Q: What is the target?

A: It is a DUF732 domain-containing protein from Ornithinimicrobium, possibly just one domain of it.

Q: The target sequence is: MNQAAVDQVAESSAAPLPADDAAVTTVAGSPEERYLASVRRMAAAEGKPDEQLLFIGNDVCTKLDEGTTIGELALRAQTVEGTDEQELAASQIVVAIYTLCPEQLPALAEFTEEQAAEQTN

The starting binder, a nanobody, is: QVKLEESGGGLVQAGRSLRLSCAASEHILYILAMGWFRQAPGKERESVAVINLVTGSTSYADSVKGRFTISRDNAKKTLYLQMNSLKPEDTAVYYCAAQDLLSRTFSSWGQGTQVTVSS

Folding the sequences together gives this model.
């Protein structure tokens, strides 16, 4: 019997995302479990198997390790059809960095600061 | 879709304090920074304070340094602006805004809350 699993409100449907707060690093578990728990809060994750969601998260980490920039990944996410799908793609990038490849956190921080500097007026 | 709602504005005497709040209505998994901006009548909107959500670092406009403090609560759904030693020049509509991965700019904005500082 898993007490941590029973803290969630009982939900009879697999369709809606839970209304829980999205503090990515507060969920106990392996990196993959934390990644999945976070991205499944996005509407477009409904109906996608864990393996598919994890493949994309791991691919984000591989591409970053190979030299793809966060800006390039963000641009690719913008090409996805549908607002819900774009939001999932963006969430997979950010959540993968926080959970699956946290060594990339300095790159995310730098990307964020570069965007702020460009908004100086 | 992130929706932002400001509160805490009002009329206050110079030298007094106000605390503004910004509540986020939904998950913000892809939000990278948040900030407070203000616009006085007839002037351009200006950045007041920004917090980088990845590092926690903050930046402030020169005109408010030492008087204003940006922060967020433990649940990370509410952003605050503590405004001390208010001056008539601080009179403006104050906006909460968020920068996300997709737009690369501050693209999500609240409706604003009026702050009026009287002499």
């Amino acid at each position: 019997m898993n007490q941590a699993a029973v803290d969630q409100v009982a939900e009879s449907s697999a369709a809606p995302l839970p209304a829980d707060d999205a503090a990515v690093t507060t969920v106990a578990g392996s990196p993959e479990e934390r990644y999945l728990a976070s991205v499944r809060r996005m509407a477009a994750a409904e109906g996608k198997p864990d393996e598919q969601l994890l493949f994309i998260g791991n691919d984000v980490c591989t591409k970053l390790d190979e030299g793809t920039t966060i800006g390039e990944l963000a641009l690719r996410a913008q090409t996805v059809e549908g607002t819900d799908e774009q939001e999932l793609a963006a969430s997979q990038i950010v959540v993968a960095i926080y959970t699956l490849c946290p060594e990339q956190l300095p790159a995310l921080a730098e990307f964020t600061e570069e965007q702020a500097a460009e908004q100086t007026n | 879709q992130v929706k932002l709602e400001e509160s805490g504005g009002g009329l206050v005497q110079a030298g007094r304090s106000l605390r503004l709040s910004c509540a986020a209505s939904e998950h913000i998994l892809y939000i990278l920074a948040m900030g407070w901006f203000r616009q006085a009548p007839g002037k351009e909107r200006e950045s007041v304070a920004v917090i980088n959500l990845v590092t926690g670092s903050t930046s402030y406009a020169d005109s408010v340094k030492g008087r204003f403090t940006i922060s967020r609560d433990n649940a990370k759904k509410t952003l605050y602006l503590q405004m001390n030693s208010l001056k008539p020049e601080d009179t403006a509509v104050y906006y909460c805004a968020a920068q996300d991965l997709l737009s690369r700019t501050f693209s999500s904005w609240g409706q604003g809350t009026q702050v009026t500082v009287s002499s």

Numbering each chain sequentially, where is the site?

A: It lies mostly on helices. Binder L101 in CDR3 nestles among target A74, A90, I93, V94 and F111, while CDR1 reaches target M42 and E87, and CDR2 meets target L108, A109 and T112. All structures and outcomes here are model predictions, so experiments might show something different.

Q: If we make R104->E, do we lose affinity?

A: No, predicted affinity is kept. This CDR3 arginine rests against target F111 and Q115, whereas glutamate, in a shifted pose, has a backbone hydrogen bond to Q115. The positive charge seems unnecessary, but with no gain, the starting binder remains the working design.

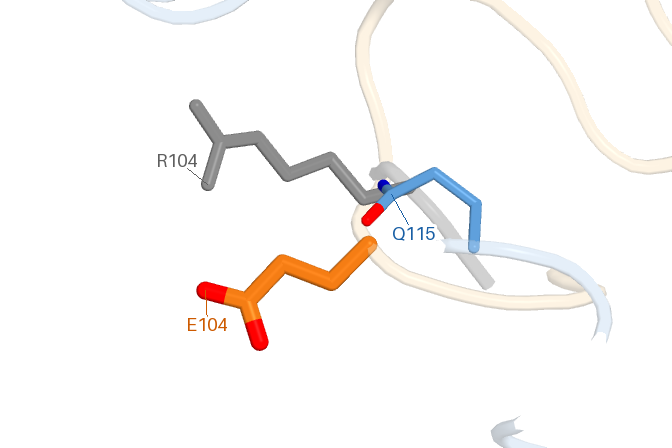
R104->E beside target Q115, with the old binder laid onto the new pose, the old side chain gray, the new one orange and the target blue. Each close-up shows one of several predicted models, with close polar atoms joined by dashes; some don't hold up in repeat predictions, and the text doesn't count them.

Q: If you tried S103->R, what would you anticipate for binding?

A: Essentially no predicted change. Serine and arginine both merely graze target Q78, so the longer CDR3 side chain finds no new partner. Binder L101 loses contact with target V94, and serine stays.

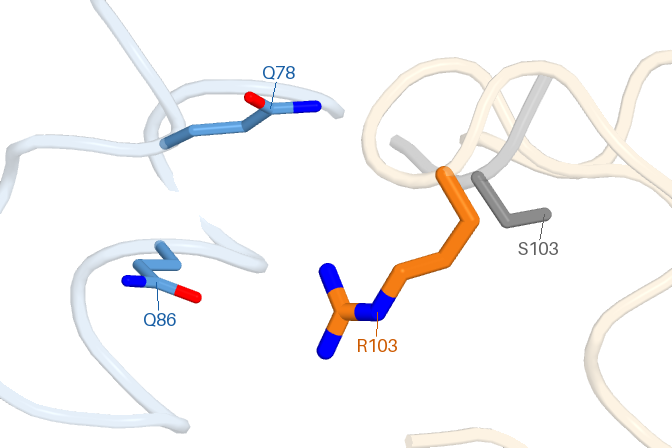
S103->R with target Q78 and Q86.

Q: Weaker or stronger: the binder with T55->P?

A: Weaker, as modelled. Either CDR2 residue touches target A109, but binder Q1, L32 and L101 lose contacts with target E87, L108 and V94 respectively. Those losses may outweigh binder L102 reaching target E87.

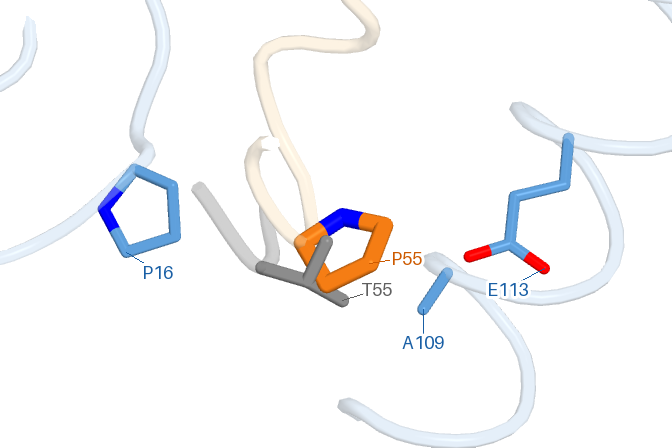
T55->P with target P16, A109 and E113.

Q: Briefly: V54->P and binding?

A: It improves predicted binding and enters the working design. Like valine, proline lies against target L108 and A109, and binder N52 gains a hydrogen bond to the target's A109 backbone. The ring may steady CDR2 while still suiting this nonpolar patch.

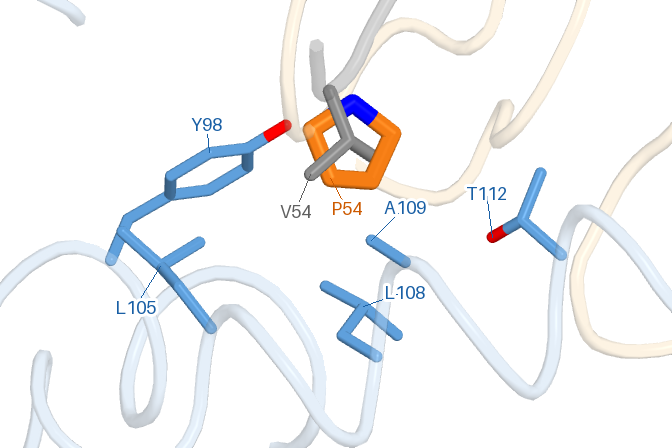
V54->P with target L108, A109 and T112.

Q: Up, down, or flat: how does T105->G affect binding?

A: Up, in the prediction, so glycine is carried forward. Threonine leans on target Q119, while glycine only brushes Q115 and Q119. Binder Q99 gains a hydrogen bond to the backbone of target T112, though binder L102 leaves target A77. Removing the side chain perhaps lets CDR3 settle better.

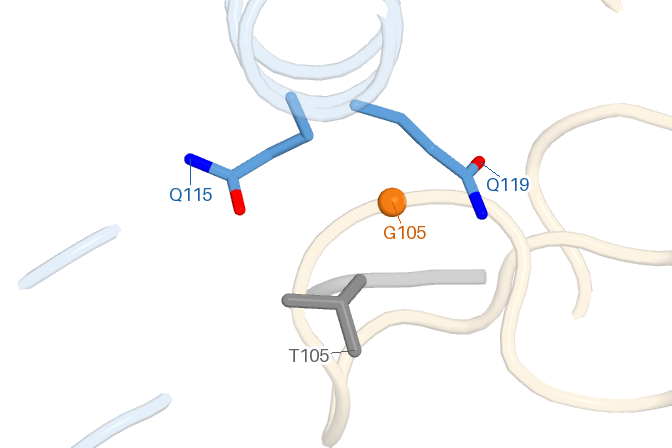
T105->G with target Q115 and Q119.

Q: If we now make P54->V, do we lose affinity?

A: Yes, computed affinity falls, and proline stays. Valine still meets target L108 and A109, and the shifted pose even adds contacts elsewhere. Contacts alone don't explain the decline, which may reflect a looser backbone.

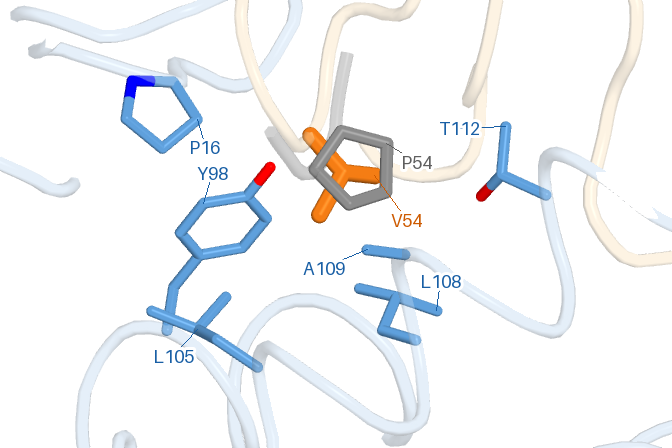
P54->V with target Y98, L108 and A109.

Q: What would you anticipate from I28->T?

A: Essentially no change in modelled binding, so isoleucine stays. Neither CDR1 residue touches the target consistently. Binder L32 and L102 pick up packing with target V94 and Q78 respectively, without evident benefit.

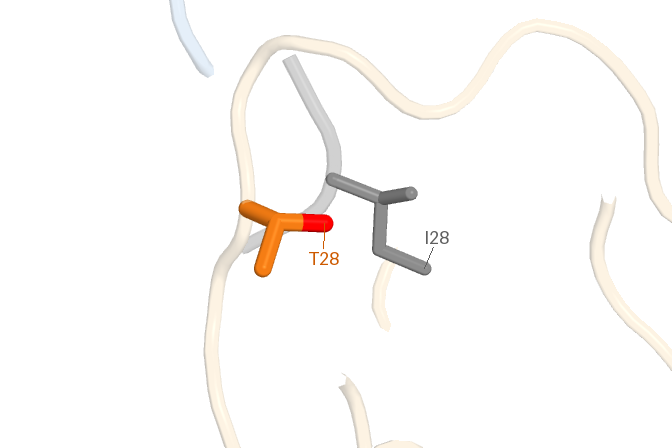
I28->T, with no target residue close enough to draw.

Q: Weaker or stronger: the design with F106->L?

A: Weaker, by prediction. This CDR3 phenylalanine sits against target Q119 and has a backbone hydrogen bond to it. Leucine keeps the packing, but the pose moves and the bond disappears. The aromatic ring may help position the loop.

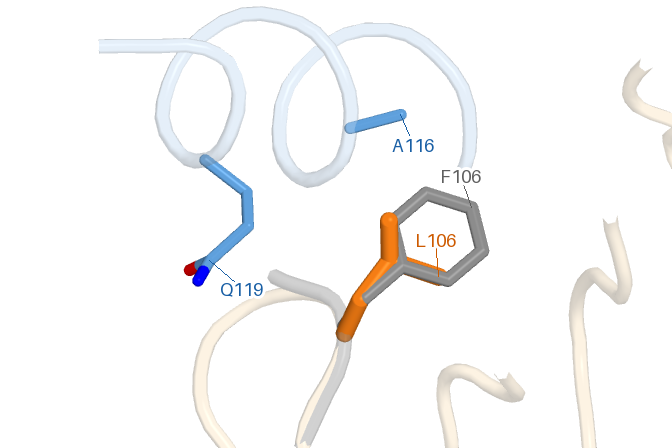
F106->L with target A116 and Q119.

Q: Briefly: A33->R and binding?

A: It impairs predicted binding. The CDR1 alanine hardly reaches target T112, while arginine presses on T112 and A116. The pose shifts, and binder N52 and Q99 lose their hydrogen bonds to the target backbone, suggesting too little room for arginine.

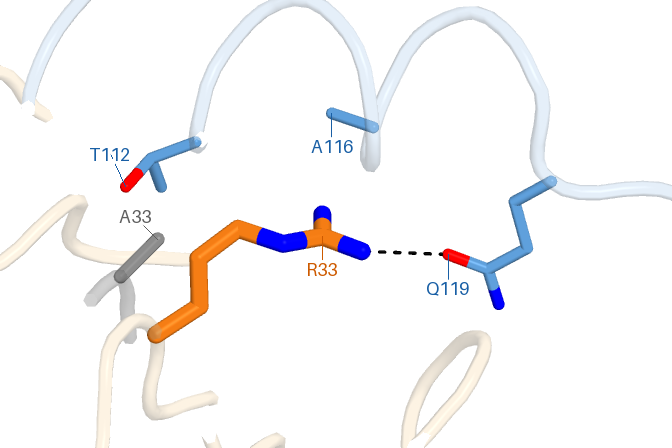
A33->R with target T112, A116 and Q119.

Q: Up, down, or flat for L29->V?

A: Flat, as computed, so leucine stays. Valine keeps this CDR1 position against target S91 and V95 but trades M42 for D21. Binder H27 and L32 gain contacts with target D20 and V94 respectively, possibly compensating for the shorter side chain.

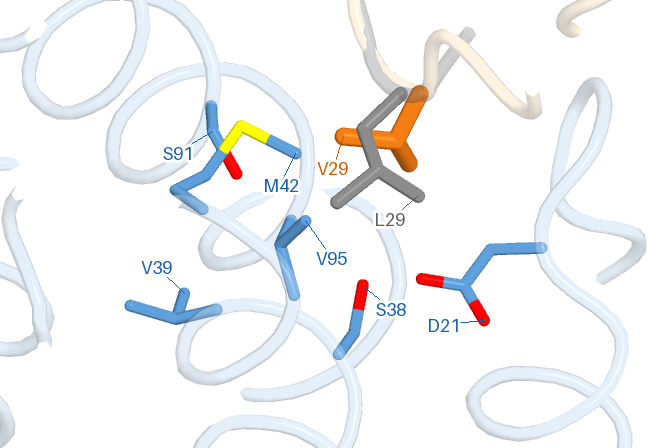
L29->V with target D21, M42, S91 and V95.

Q: Does the mutation F106->G cost us affinity?

A: Yes, predicted affinity drops. Glycine preserves the backbone hydrogen bond to target Q119 but loses the packing there, so that bond alone seems insufficient. Binder L101 also loses target V94, although binder Q99 and L102 gain contacts.

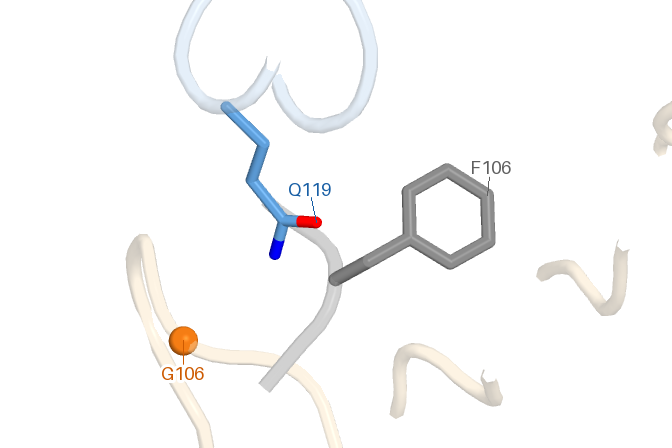
F106->G beside target Q119, with the old binder laid onto the new pose.

Q: If you tried G56->P, what would you expect?

A: An improvement in modelled binding, and the working design takes it on. Glycine has no lasting target contact, whereas proline rests on L17 in a target loop. Both the nonpolar contact and a stiffer CDR2 could contribute.

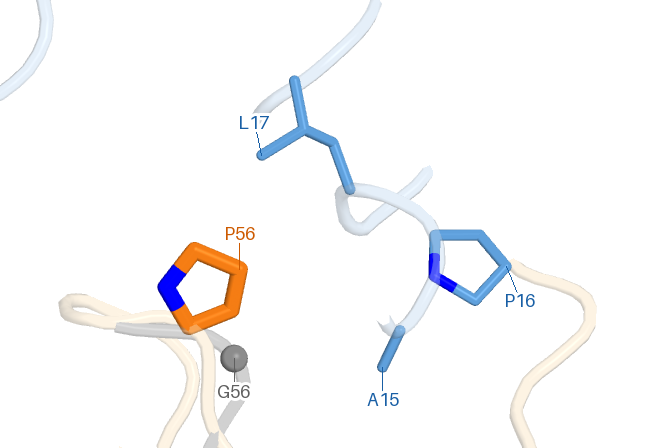
G56->P with target A15, P16 and L17.

Q: Weaker or stronger: this working design with P54->V?

A: Much weaker, the prediction says. Contact with target L108 and A109 survives, but the pose changes and binder N52 loses its hydrogen bond to target A109. Binder F106 gains packing on target A116 and Q119, apparently too little to compensate. Binder P56 seems no substitute for P54.

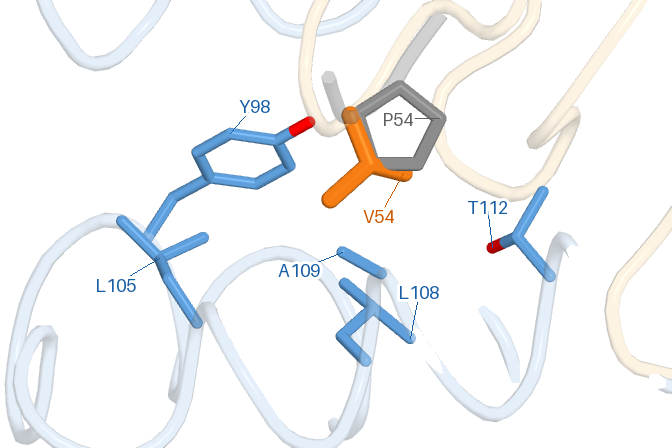
P54->V with target L105, L108 and A109.

Q: Briefly: L29->Y and binding?

A: It impairs computed binding. Leucine touches target D20, M42, S91 and V95. Tyrosine retains only V95 of these, reaching target V24, S38 and R41 instead. Even with a hydrogen bond to R41, the large ring appears to fit less well.

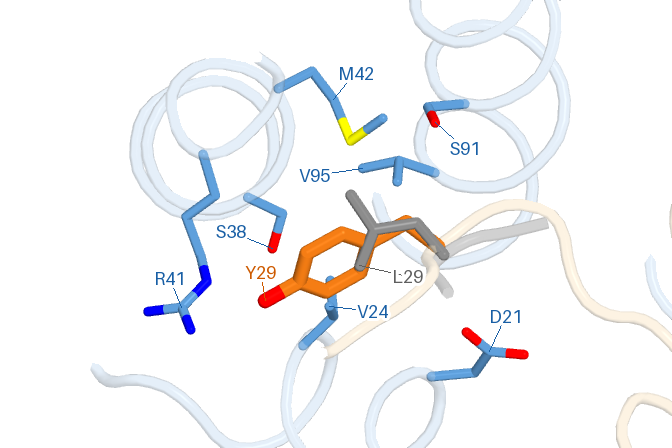
L29->Y with target V24, S38, R41, M42 and V95.

Q: Up, down, or flat: how does R104->Q affect binding?

A: Flat in the prediction, despite a shifted pose, so arginine stays. By now it only skims target Q115, E118 and Q119, and glutamine likewise skims Q115 and Q119. Charge again seems unimportant here.

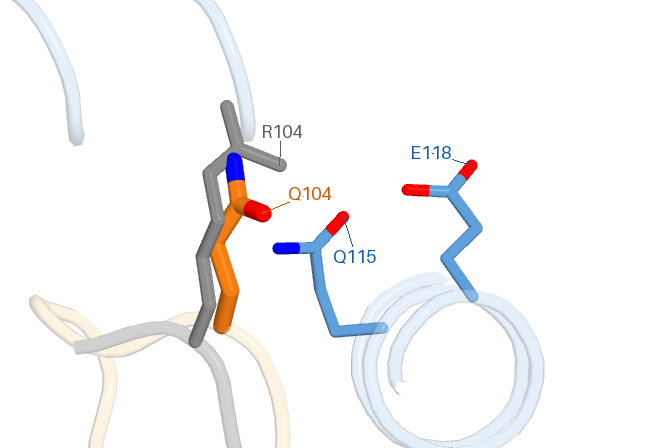
R104->Q with target Q115 and E118.

Q: If we make P54->T, do we lose affinity?

A: Yes, expected affinity falls. Threonine meets target L108 and A109 just as proline does, so the contacts offer no explanation. Like valine, it lacks the ring that may hold the loop in shape.

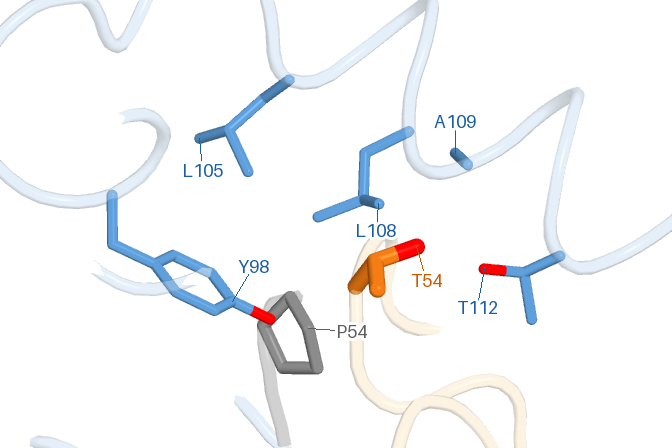
P54->T with target Y98, L108 and A109.

Q: What outcome would you anticipate for T55->W?

A: A large decline in predicted binding. Threonine now only grazes target A109, while tryptophan reaches target L105 and P106 in an altered pose. Binder L29 and F106 gain contacts, but the bulky ring may unseat CDR2.

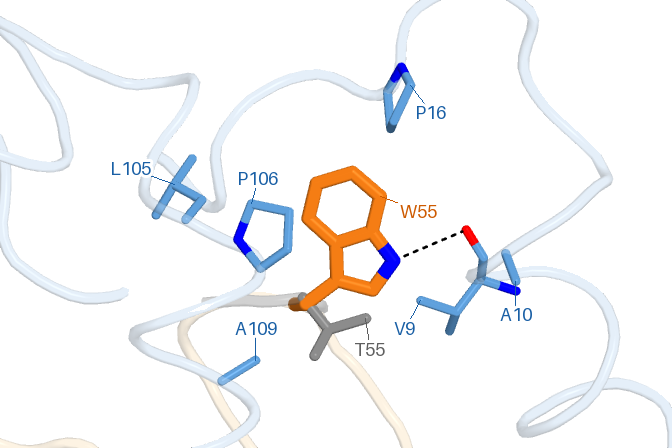
T55->W with target L105, P106 and A109.

Q: Weaker or stronger: the current working design with I28->T?

A: Neither, as modelled, so it isn't adopted. Isoleucine now lightly touches target D20, while threonine packs and hydrogen bonds there as the pose shifts. The new bond may only repay the cost of displacing water.

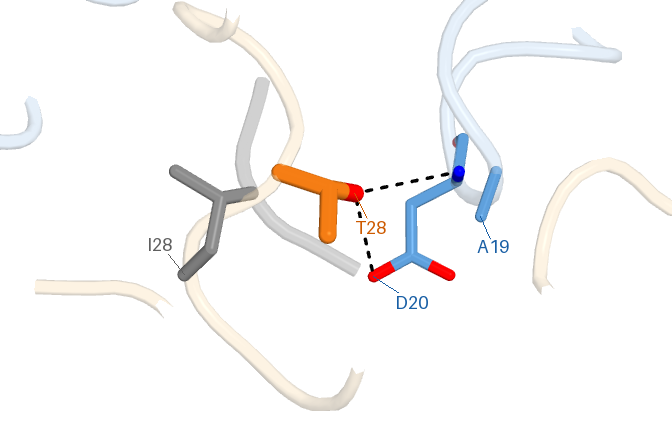
I28->T with target A19 and D20.

Q: Briefly: I51->A and binding?

A: It impairs predicted binding. Isoleucine has no stable target contact, yet with alanine the pose moves, bringing this position against target L17 and binder H27 against target R41. Those gains don't explain the decline; isoleucine may support CDR2 from within.

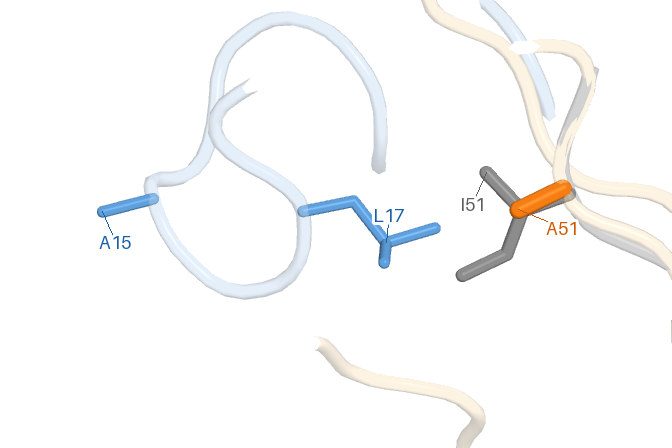
I51->A with target A15 and L17.

Q: Which design is best overall?

A: The one with V54->P/G56->P/T105->G, predicted to bind far better than the start, with a confidently modelled interface. Its sequence is: QVKLEESGGGLVQAGRSLRLSCAASEHILYILAMGWFRQAPGKERESVAVINLPTPSTSYADSVKGRFTISRDNAKKTLYLQMNSLKPEDTAVYYCAAQDLLSRGFSSWGQGTQVTVSS

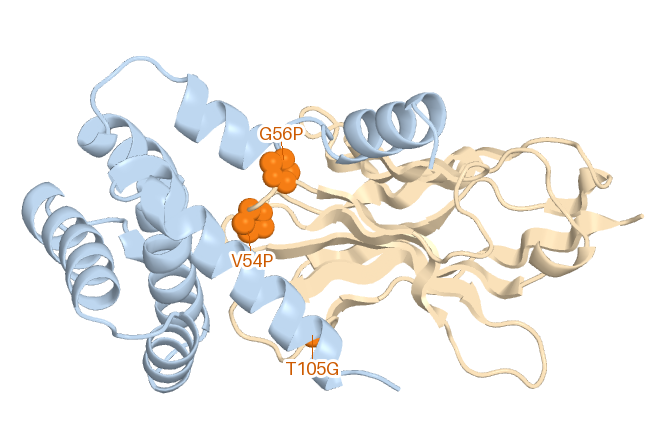
The whole final complex, with the target pale blue, the binder pale orange and the side chains that differ from the start as orange spheres.

Q: What does this target want from a binder?

A: The predictions favor nonpolar packing on its helices, edged by hydrogen bonds. Binder Y30, L32, L101 and L102 supply much of that packing, though none is mutated here. Binder N52 and Q99 bond to the target backbone at A109 and T112, and binder H27 and Y30 bond to target D20 and E87.

On the binder, the predictions favor proline at 54 against target L108 and A109, proline at 56 against target L17, glycine at 105, phenylalanine at 106, and leucine or valine at 29. Positions 28, 103 and 104 tolerate the mutations tried. The predictions argue against tyrosine at 29, arginine at 33, proline or tryptophan at 55, and shrinking binder I51 or F106. Extra contacts alone are a poor guide, since this target seems to reward loops shaped to fit it.